# Minibinder design review: a Flavobacteriales carboxypeptidase regulatory-like domain-containing protein

Target sequence: MPMRFSCFLGLLLLALTSCYKSKPTSLRVEVKTISGSAVSGASVKVKGVPPDNTGNNLLLIDYEEATNGDGIAFFNLDGVYQPGQSGVAIVEVKALKTGLAAEEIVELKEEIDNRVELVLQ

Starting binder: QDDNYYARWYSYKDKGKHYPAIDLYRPGKKEPFQQGFFDKDDNFYEKENGKLKLVKNPKEKERKRFEKIMKKYPKVVKILRRYL

Modelled complex:
Amino acid sequence: MPMRFSCFLGLLLLALTSCYKSKPTSLRVEVKTISGSAVSGASVKVKGVPPDNTGNNLLLIDYEEATNGDGIAFFNLDGVYQPGQSGVAIVEVKALKTGLAAEEIVELKEEIDNRVELVLQ
Amino acid sequence: QDDNYYARWYSYKDKGKHYPAIDLYRPGKKEPFQQGFFDKDDNFYEKENGKLKLVKNPKEKERKRFEKIMKKYPKVVKILRRYL
């Protein structure tokens, strides 16, 4: 009986699995006024939710983008997930424009385009 | 020094189960100095050799640190518990 053919099939299966690539994790933040108008040029910051510490913080999650003409800020957040972290990550999103602000705690899901709407007040 | 840290919050998936999880980092360090995991019954776990290990009698200071953090951010805890 040829006992060598099963090893051949196993090697082929491993090769197929090695070609799979993960999808990027992104976040689109739409910023509007209370009247519903898009806000261009708003500063949008994405940060980790810190514990109660008051000293010098090094935030590992610290992204900033401005909203475009459609009132949207785009983030590539692949870096939010450290080795061994998976699933849903928690971040804080804050938008600022001309003394008005909005903020939200956002649950990020891996490998999708996450979306959130902020209304400045 | 122990009060100068920040957290990453996530839902850790292990063998089809989800655990609210918190990694703690000291300033200037990229690796967490402590990791805590909880289940629906508030049992406390640590990661050892890539596996979650139940800690039956965690030291009061370490468990209280995570309990204090969770009390300060109830909205975050509520979100993570949806996955339990």

All structures and outcomes below were computed, and none was measured in an experiment.

## 1. A7L and K13E

Both changes fell in the binder's first strand, whose contacts were unknown because the starting design could not be placed reliably on the target. They yielded a mutant predicted to grip less firmly than this parent. Its placement was also uncertain, leaving the loss unexplained.

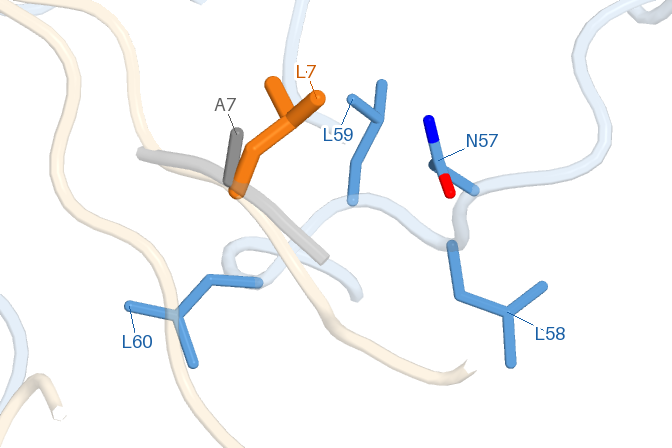
A7L near target N57, L58, L59 and L60, with the old binder laid onto the new pose (old side chain gray, new orange, target residues blue). These views use one predicted model apiece and draw its polar contacts as dashes; the description keeps to bonds found in a majority of the models.

## 2. I69A and L80Q

These changes removed hydrophobic bulk from the binder's first and second helices, again with no dependable contacts to go on. Against the parent, predicted binding was weaker. No reliable pose emerged, so poorer helix packing was only a possible cause.

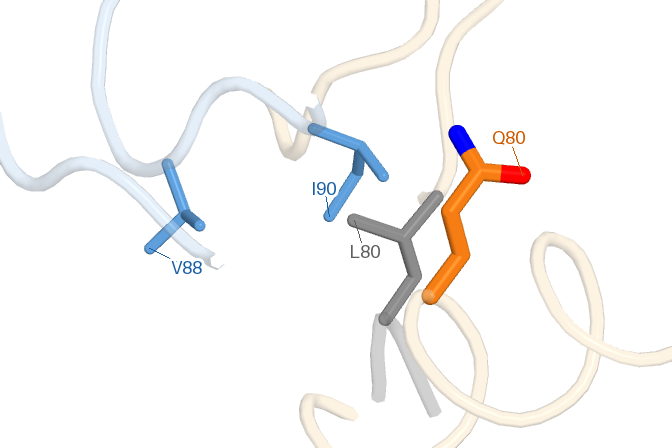
L80Q with target V88 and I90.

## 3. K30N and R82K

Binder K30 lay in a loop and R82 in the second helix of the still unplaced design. The predicted consequence for complex formation was a gain, and the mutant became the parent. A pose now emerged, with K82 forming a salt bridge to target E107 and N30 grazing target Q82. The charge pair plausibly helped, but arginine is also positive, and neither change could be credited alone.

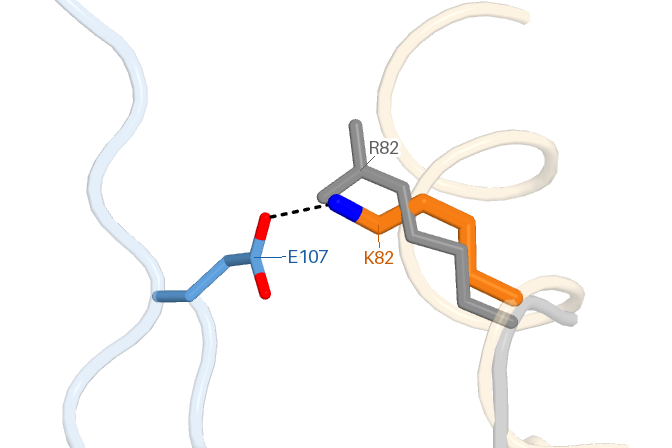
R82K with target E107.

## 4. Y5F and Y83I

Binder Y5, in a loop, had no persistent contact, while Y83 in the second helix lay against target V88 and hydrogen-bonded to E107. With both replaced, recognition was predicted to deteriorate sharply. The mutant had no trustworthy pose. Y83I was the likelier cause, since isoleucine offers neither the ring nor the hydroxyl.

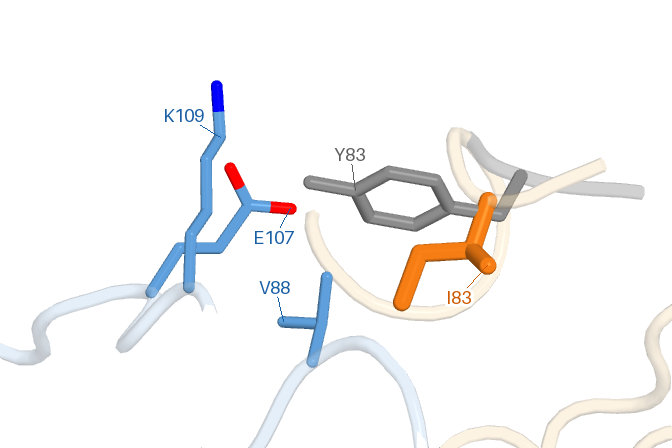
Y83I with target V88, E107 and K109.

## 5. R8F and Q34L

Binder R8, in the first strand, rested on target I61 and V80 and hydrogen-bonded to Q85 and the V80 backbone. Q34, in the third strand, made no lasting contact. The mutant was a stronger predicted hit and replaced the parent.

F8 kept I61 and V80 and also packed against target Y81, Q85 and A89. Binder Y6 gained target L60, while Y10 lost A89. A ring probably suited this largely nonpolar pocket better than a charge, though Q34L may have contributed.

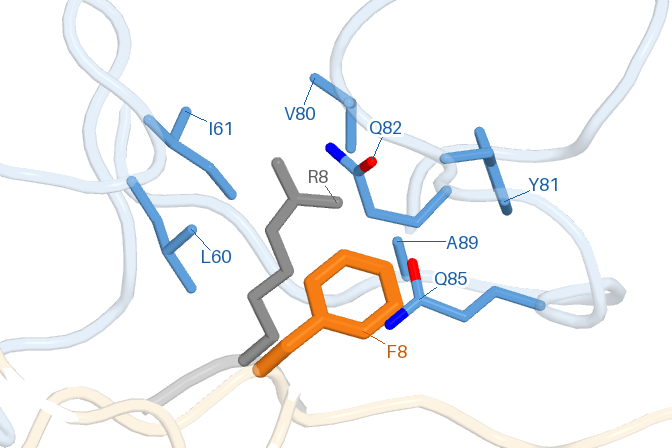
R8F among target L60, I61, V80, Y81, Q82, Q85 and A89.

## 6. Y6L and F8L

In the first strand, binder Y6 lay against target D52, T54, L58, L59 and L60 and hydrogen-bonded to the N56 and L58 backbone. F8 filled its new pocket. Replacing both with leucine was a large downgrade to predicted binding.

L6 kept only target L58, L59 and L60, and L8 only I61 and Q85. Binder K47 and Y73 also lost contacts with target G84 and P51, respectively. Leucine probably underfilled the pocket at position 8, although both changes cost contacts.

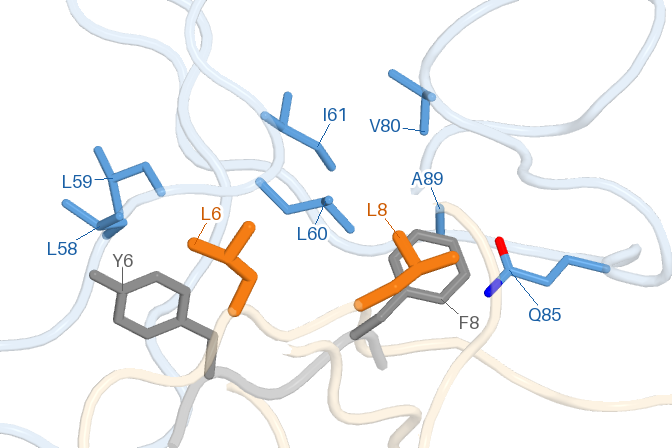
Y6L and F8L with target L58, L59, L60, I61, V80, Q85 and A89.

## 7. N30I and Y83K

Binder N30 brushed target Q82 from its loop, and Y83 packed against V88 and E107 while hydrogen-bonding to the latter. The changes yielded a mutant expected to grip far less firmly than the parent. It could not be placed with confidence, although lysine might have paired with E107. As in mutant 4, losing the tyrosine was the main suspect.

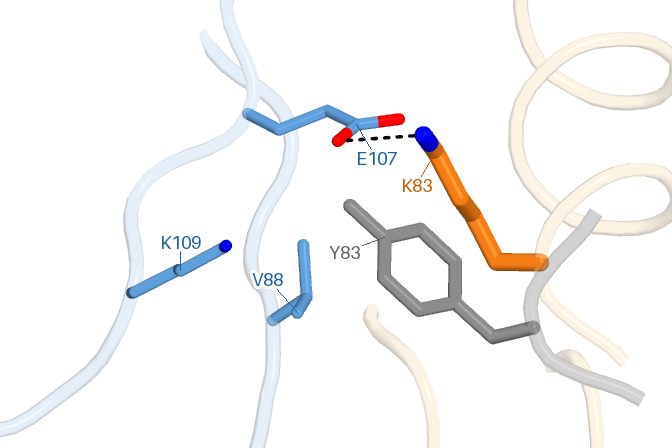
Y83K with target V88, E107 and K109.

## 8. Y5W and K82E

In this parent, binder Y5 hydrogen-bonded to target N53, and K82 formed the salt bridge to E107. Against the parent, modelled binding was much weaker. W5 found no stable partner, and E82 put a negative charge beside target E107. Repulsion in place of attraction was a likely cause, alongside the lost hydrogen bond.

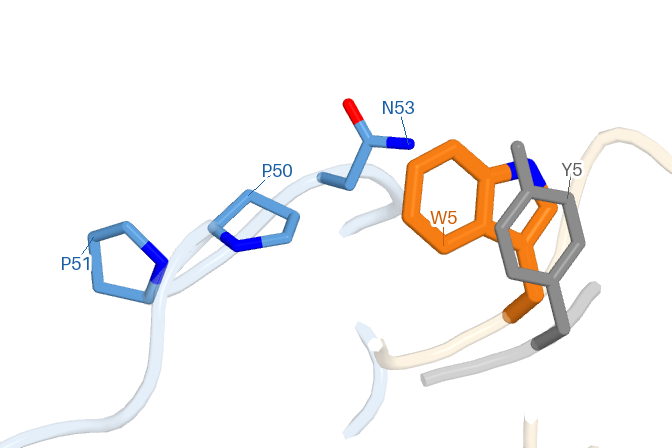
Y5W with target P50, P51 and N53.

## 9. Y25N and Y73L

Binder Y25, in the second strand, lay on target L60 and hydrogen-bonded to Q85. Y73, in a loop, covered target P50 and P51 and hydrogen-bonded to the P50 backbone. The computed effect on complex formation was a large loss.

N25 no longer held any contact, and L73 touched target V49 and P51 without a hydrogen bond. Both replacements probably lacked tyrosine's combination of reach, flat surface and polar tip, but their shares could not be separated.

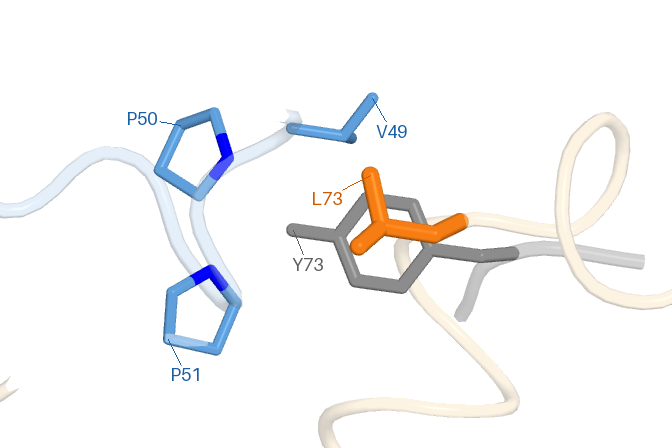
Y73L with target V49, P50 and P51.

## 10. Y6E and I79T

Binder Y6 lay along the target loop from D52 to L60, and I79 in the second helix touched E107. With these changes, recognition was predicted to continue about unaltered, and the parent was kept.

E6 packed against target L58 and L60 and hydrogen-bonded to the L60 backbone, while T79 touched I90 and E107. Binder A7 lost target P51. Position 6 apparently did not require a ring, perhaps because glutamate also bonded to the loop backbone, though T79 might have offset a loss.

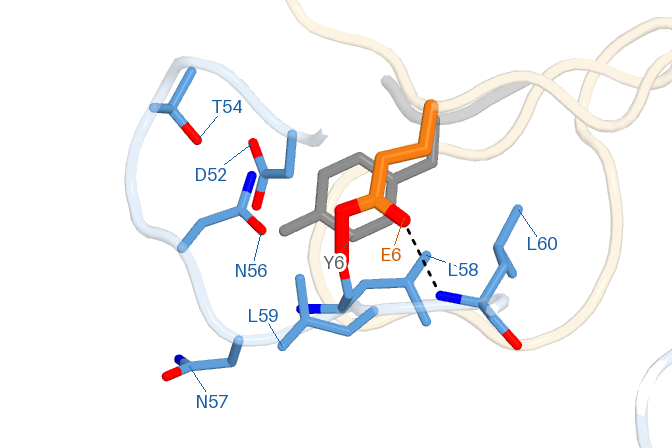
Y6E with target D52, T54, N56, N57, L58, L59 and L60.

## 11. F8M and P27S

Binder F8 contacted target I61, V80, Y81, Q85 and A89, and P27, in a loop, rested on T54. The mutant was a weaker predicted hit than the parent. M8 retained only target Q85 and A89, while S27 hydrogen-bonded to the L58 backbone. Flexible methionine seemed to fill the pocket less well than the ring.

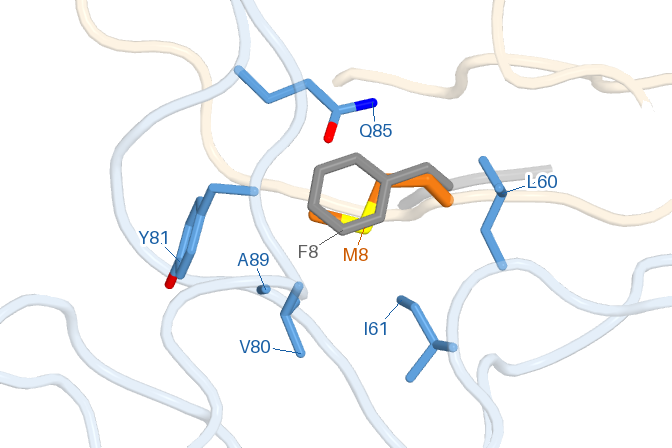
F8M among target L60, I61, V80, Y81, Q85 and A89.

## 12. F8I and K13H

Binder F8 occupied the same pocket, and K13, further along the strand, had a backbone-mediated hydrogen bond with target S86. The pair was a major downgrade to expected binding. No reliable pose remained. Short, branched isoleucine probably could not span the pocket, though K13H was not tested alone.

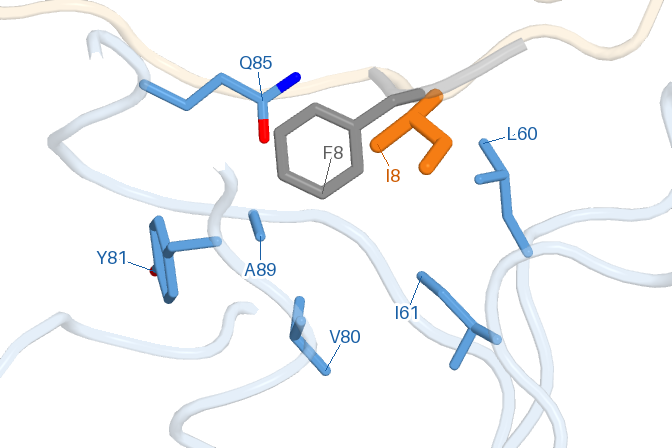
F8I with target L60, I61, V80, Y81, Q85 and A89, the mutant laid onto the earlier design's pose.

## 13. Y12N and K82R

Binder Y12, in the first strand, only skimmed target G84 and S86, while K82 paired with E107. The changes yielded a binder predicted to hold the target much less firmly.

N12 skimmed target Q85 and S86, and R82 kept the salt bridge. Binder Y6 lost target L59, and W9 gained V49. These small shifts did not explain so large a drop, but a salt bridge alone was evidently not enough.

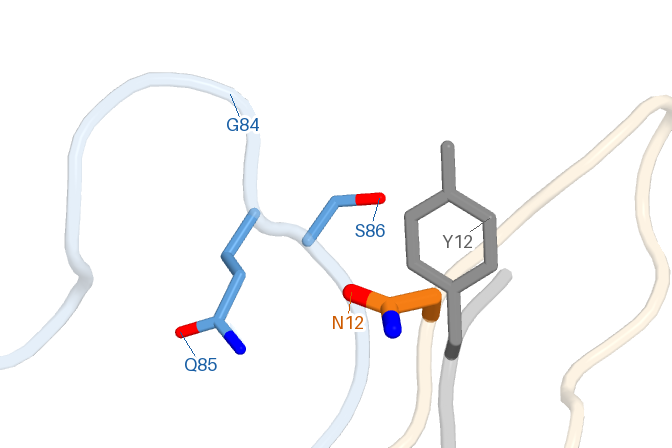
Y12N with target G84, Q85 and S86.

## 14. D3N and F8L

Binder D3, in the N-terminal loop, had only marginal contact with target N53, whereas F8 sat in the pocket around I61 and V80. Against the parent, computed binding was far weaker, and the pose became uncertain. F8L had now failed with different partners, pointing to the lost ring as the common cause.

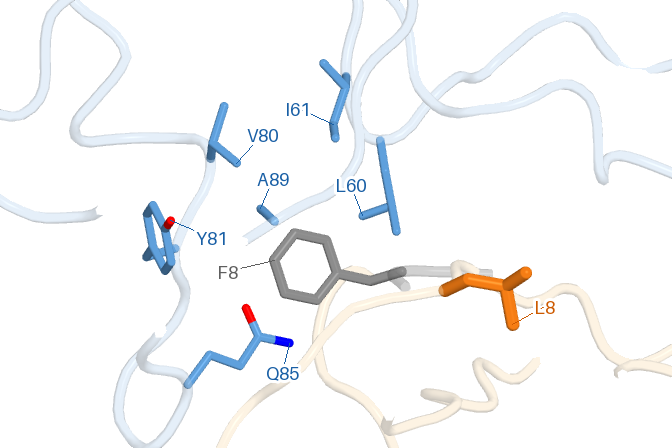
F8L with target L60, I61, V80, Y81, Q85 and A89, the mutant laid onto the earlier design's pose.

## 15. Y10T and S11V

In the first strand, binder Y10 leaned on target Q85, and S11 paired backbone to backbone with V88. The predicted consequence for complex formation was a steep loss.

T10 hydrogen-bonded to the target V88 backbone, and V11 kept the pairing and added packing there. Binder Y12 took up target Q85, but K47 lost its bond to G84 and Y83 its packing on E107. The branched side chains may have shifted the binder enough to disturb contacts elsewhere.

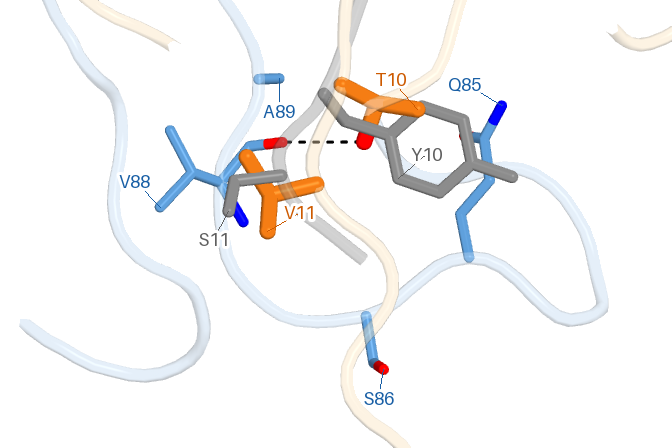
Y10T and S11V with target Q85, S86, V88 and A89.

## 16. E31K and E62D

Neither binder E31, in a loop, nor E62, in the first helix, touched the target consistently. With both changed, recognition was predicted to improve, and this mutant was carried forward.

The new residues also stayed off the interface. Binder Y25 gained packing and a hydrogen bond with target Q82, and W9 gained V49, while Y6 lost L58 and L59 and A7 lost P51. The benefit was presumably indirect. The W9 contact was a poor explanation, having also appeared in mutants 6, 8, 9 and 13.

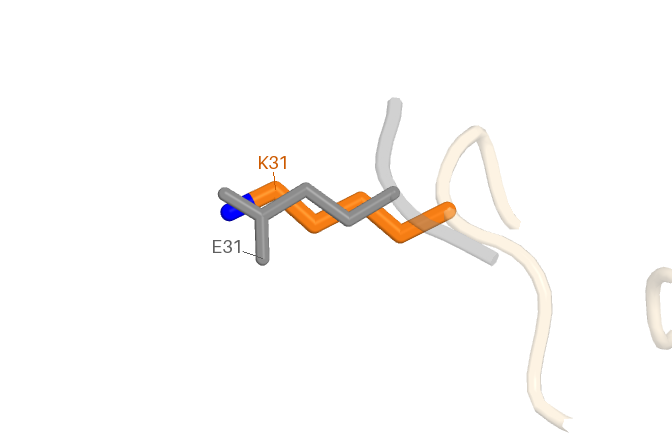
E31K, with no target residue close enough to be drawn.

## 17. W9R and D23R

Binder W9 packed against target V49 and I90, hydrogen-bonded to the V49 backbone and paired its own backbone with I90. D23, in the second strand, hydrogen-bonded to target Q85. The mutant was a far weaker predicted hit, with no dependable pose. Arginine probably suited the hydrophobic V49 and I90 surface poorly, and D23R may also have broken the bond to Q85.

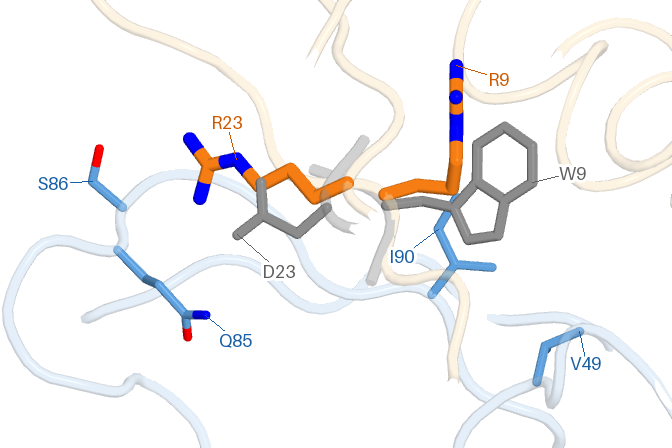
W9R and D23R with target V49, Q85, S86 and I90.

## 18. K15D and P20I

Binder K15, in a loop, and P20, in the second strand, had no sustained target contacts. The changes were an upgrade to predicted binding, and the mutant became the parent.

D15 and I20 made no steady contact either. Binder Y5 gained packing on target P50, A7 gained a backbone pairing with it, and Y6 regained L59, while W9 lost its packing on V49. Removing a strand proline may have steadied the binder's sheet, though K15D could also have mattered.

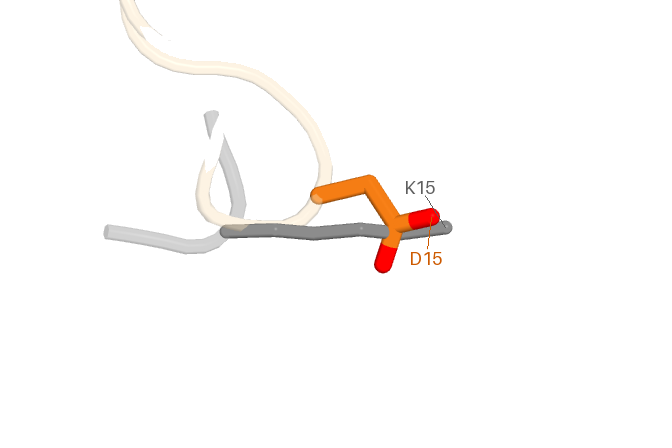
K15D, with no target residue near enough to be shown.

## 19. Y6M and S11R

Binder Y6 now lay against target P51, D52, L59 and I61, and S11 both paired with and hydrogen-bonded to the V88 backbone. The changes yielded a mutant modelled as gripping far less firmly than the parent.

M6 moved onto target L58, L59 and L60. R11 kept the pairing and formed a salt bridge to E107, but lost serine's extra hydrogen bond. Binder Y5 slid from target P50 to P51, A7 lost its pairing with P50, and Y25 lost its bond to Q82. The new charge pair apparently did not make up for the rearrangement, which either change could have caused.

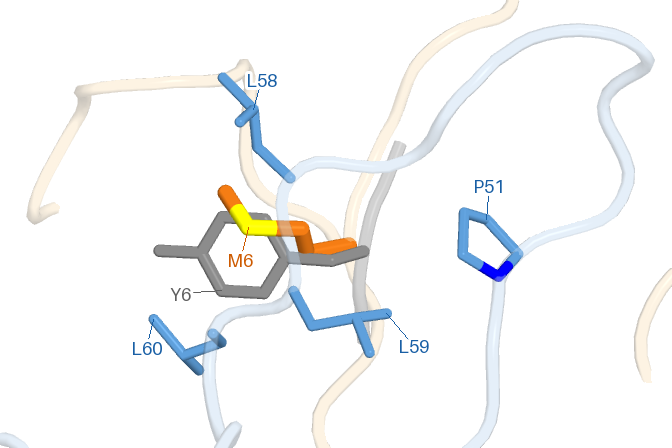
Y6M with target P51, L58, L59 and L60, the old binder laid onto the new pose.

## The final design and what the target wants

Mutant 18 was the best overall, carrying R8F, K15D, P20I, K30N, E31K, Q34L, E62D and R82K. It was predicted to bind far better than the start, with a confidently modelled interface.

Final binder: QDDNYYAFWYSYKDDGKHYIAIDLYRPGKNKPFLQGFFDKDDNFYEKENGKLKLVKNPKEKDRKRFEKIMKKYPKVVKILRKYL

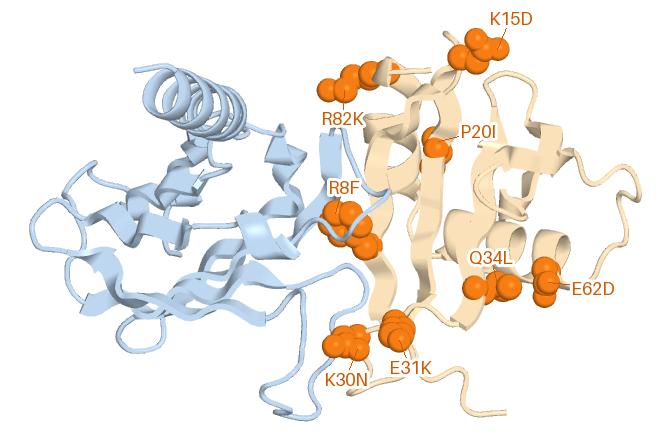
The whole final complex, with the target pale blue, the binder pale orange and side chains that differ from the start as orange spheres.

The predictions favored an interface built on the binder's first strand, with A7, W9 and S11 pairing backbone to backbone with target P50, I90 and V88. Phenylalanine was preferred at position 8, against target I61, V80, Y81, Q85 and A89. Tryptophan at 9 covered target I90, and small, polar serine suited 11. Position 6 looked more flexible, accepting glutamate in one pairing, although mutants with leucine or methionine there fared badly.

Around that strand, the predictions favored tyrosines at binder 25, against target L60, Q82 and Q85, and at 73, against V49 and P50, with D23 bonding to Q85. In the second helix, V76, I79 and L80 covered target I90. Tyrosine at 83 and lysine at 82 were the preferred partners for target E107.

Because changes came in pairs, these preferences were inferences. The predictions argued against aliphatic or charged residues at binder 8, arginine at 9, larger residues at 11, a negative charge at 82 and any loss of the tyrosine at 83. They also favored exploring positions away from the target, where changes improved modelled binding without making contacts of their own.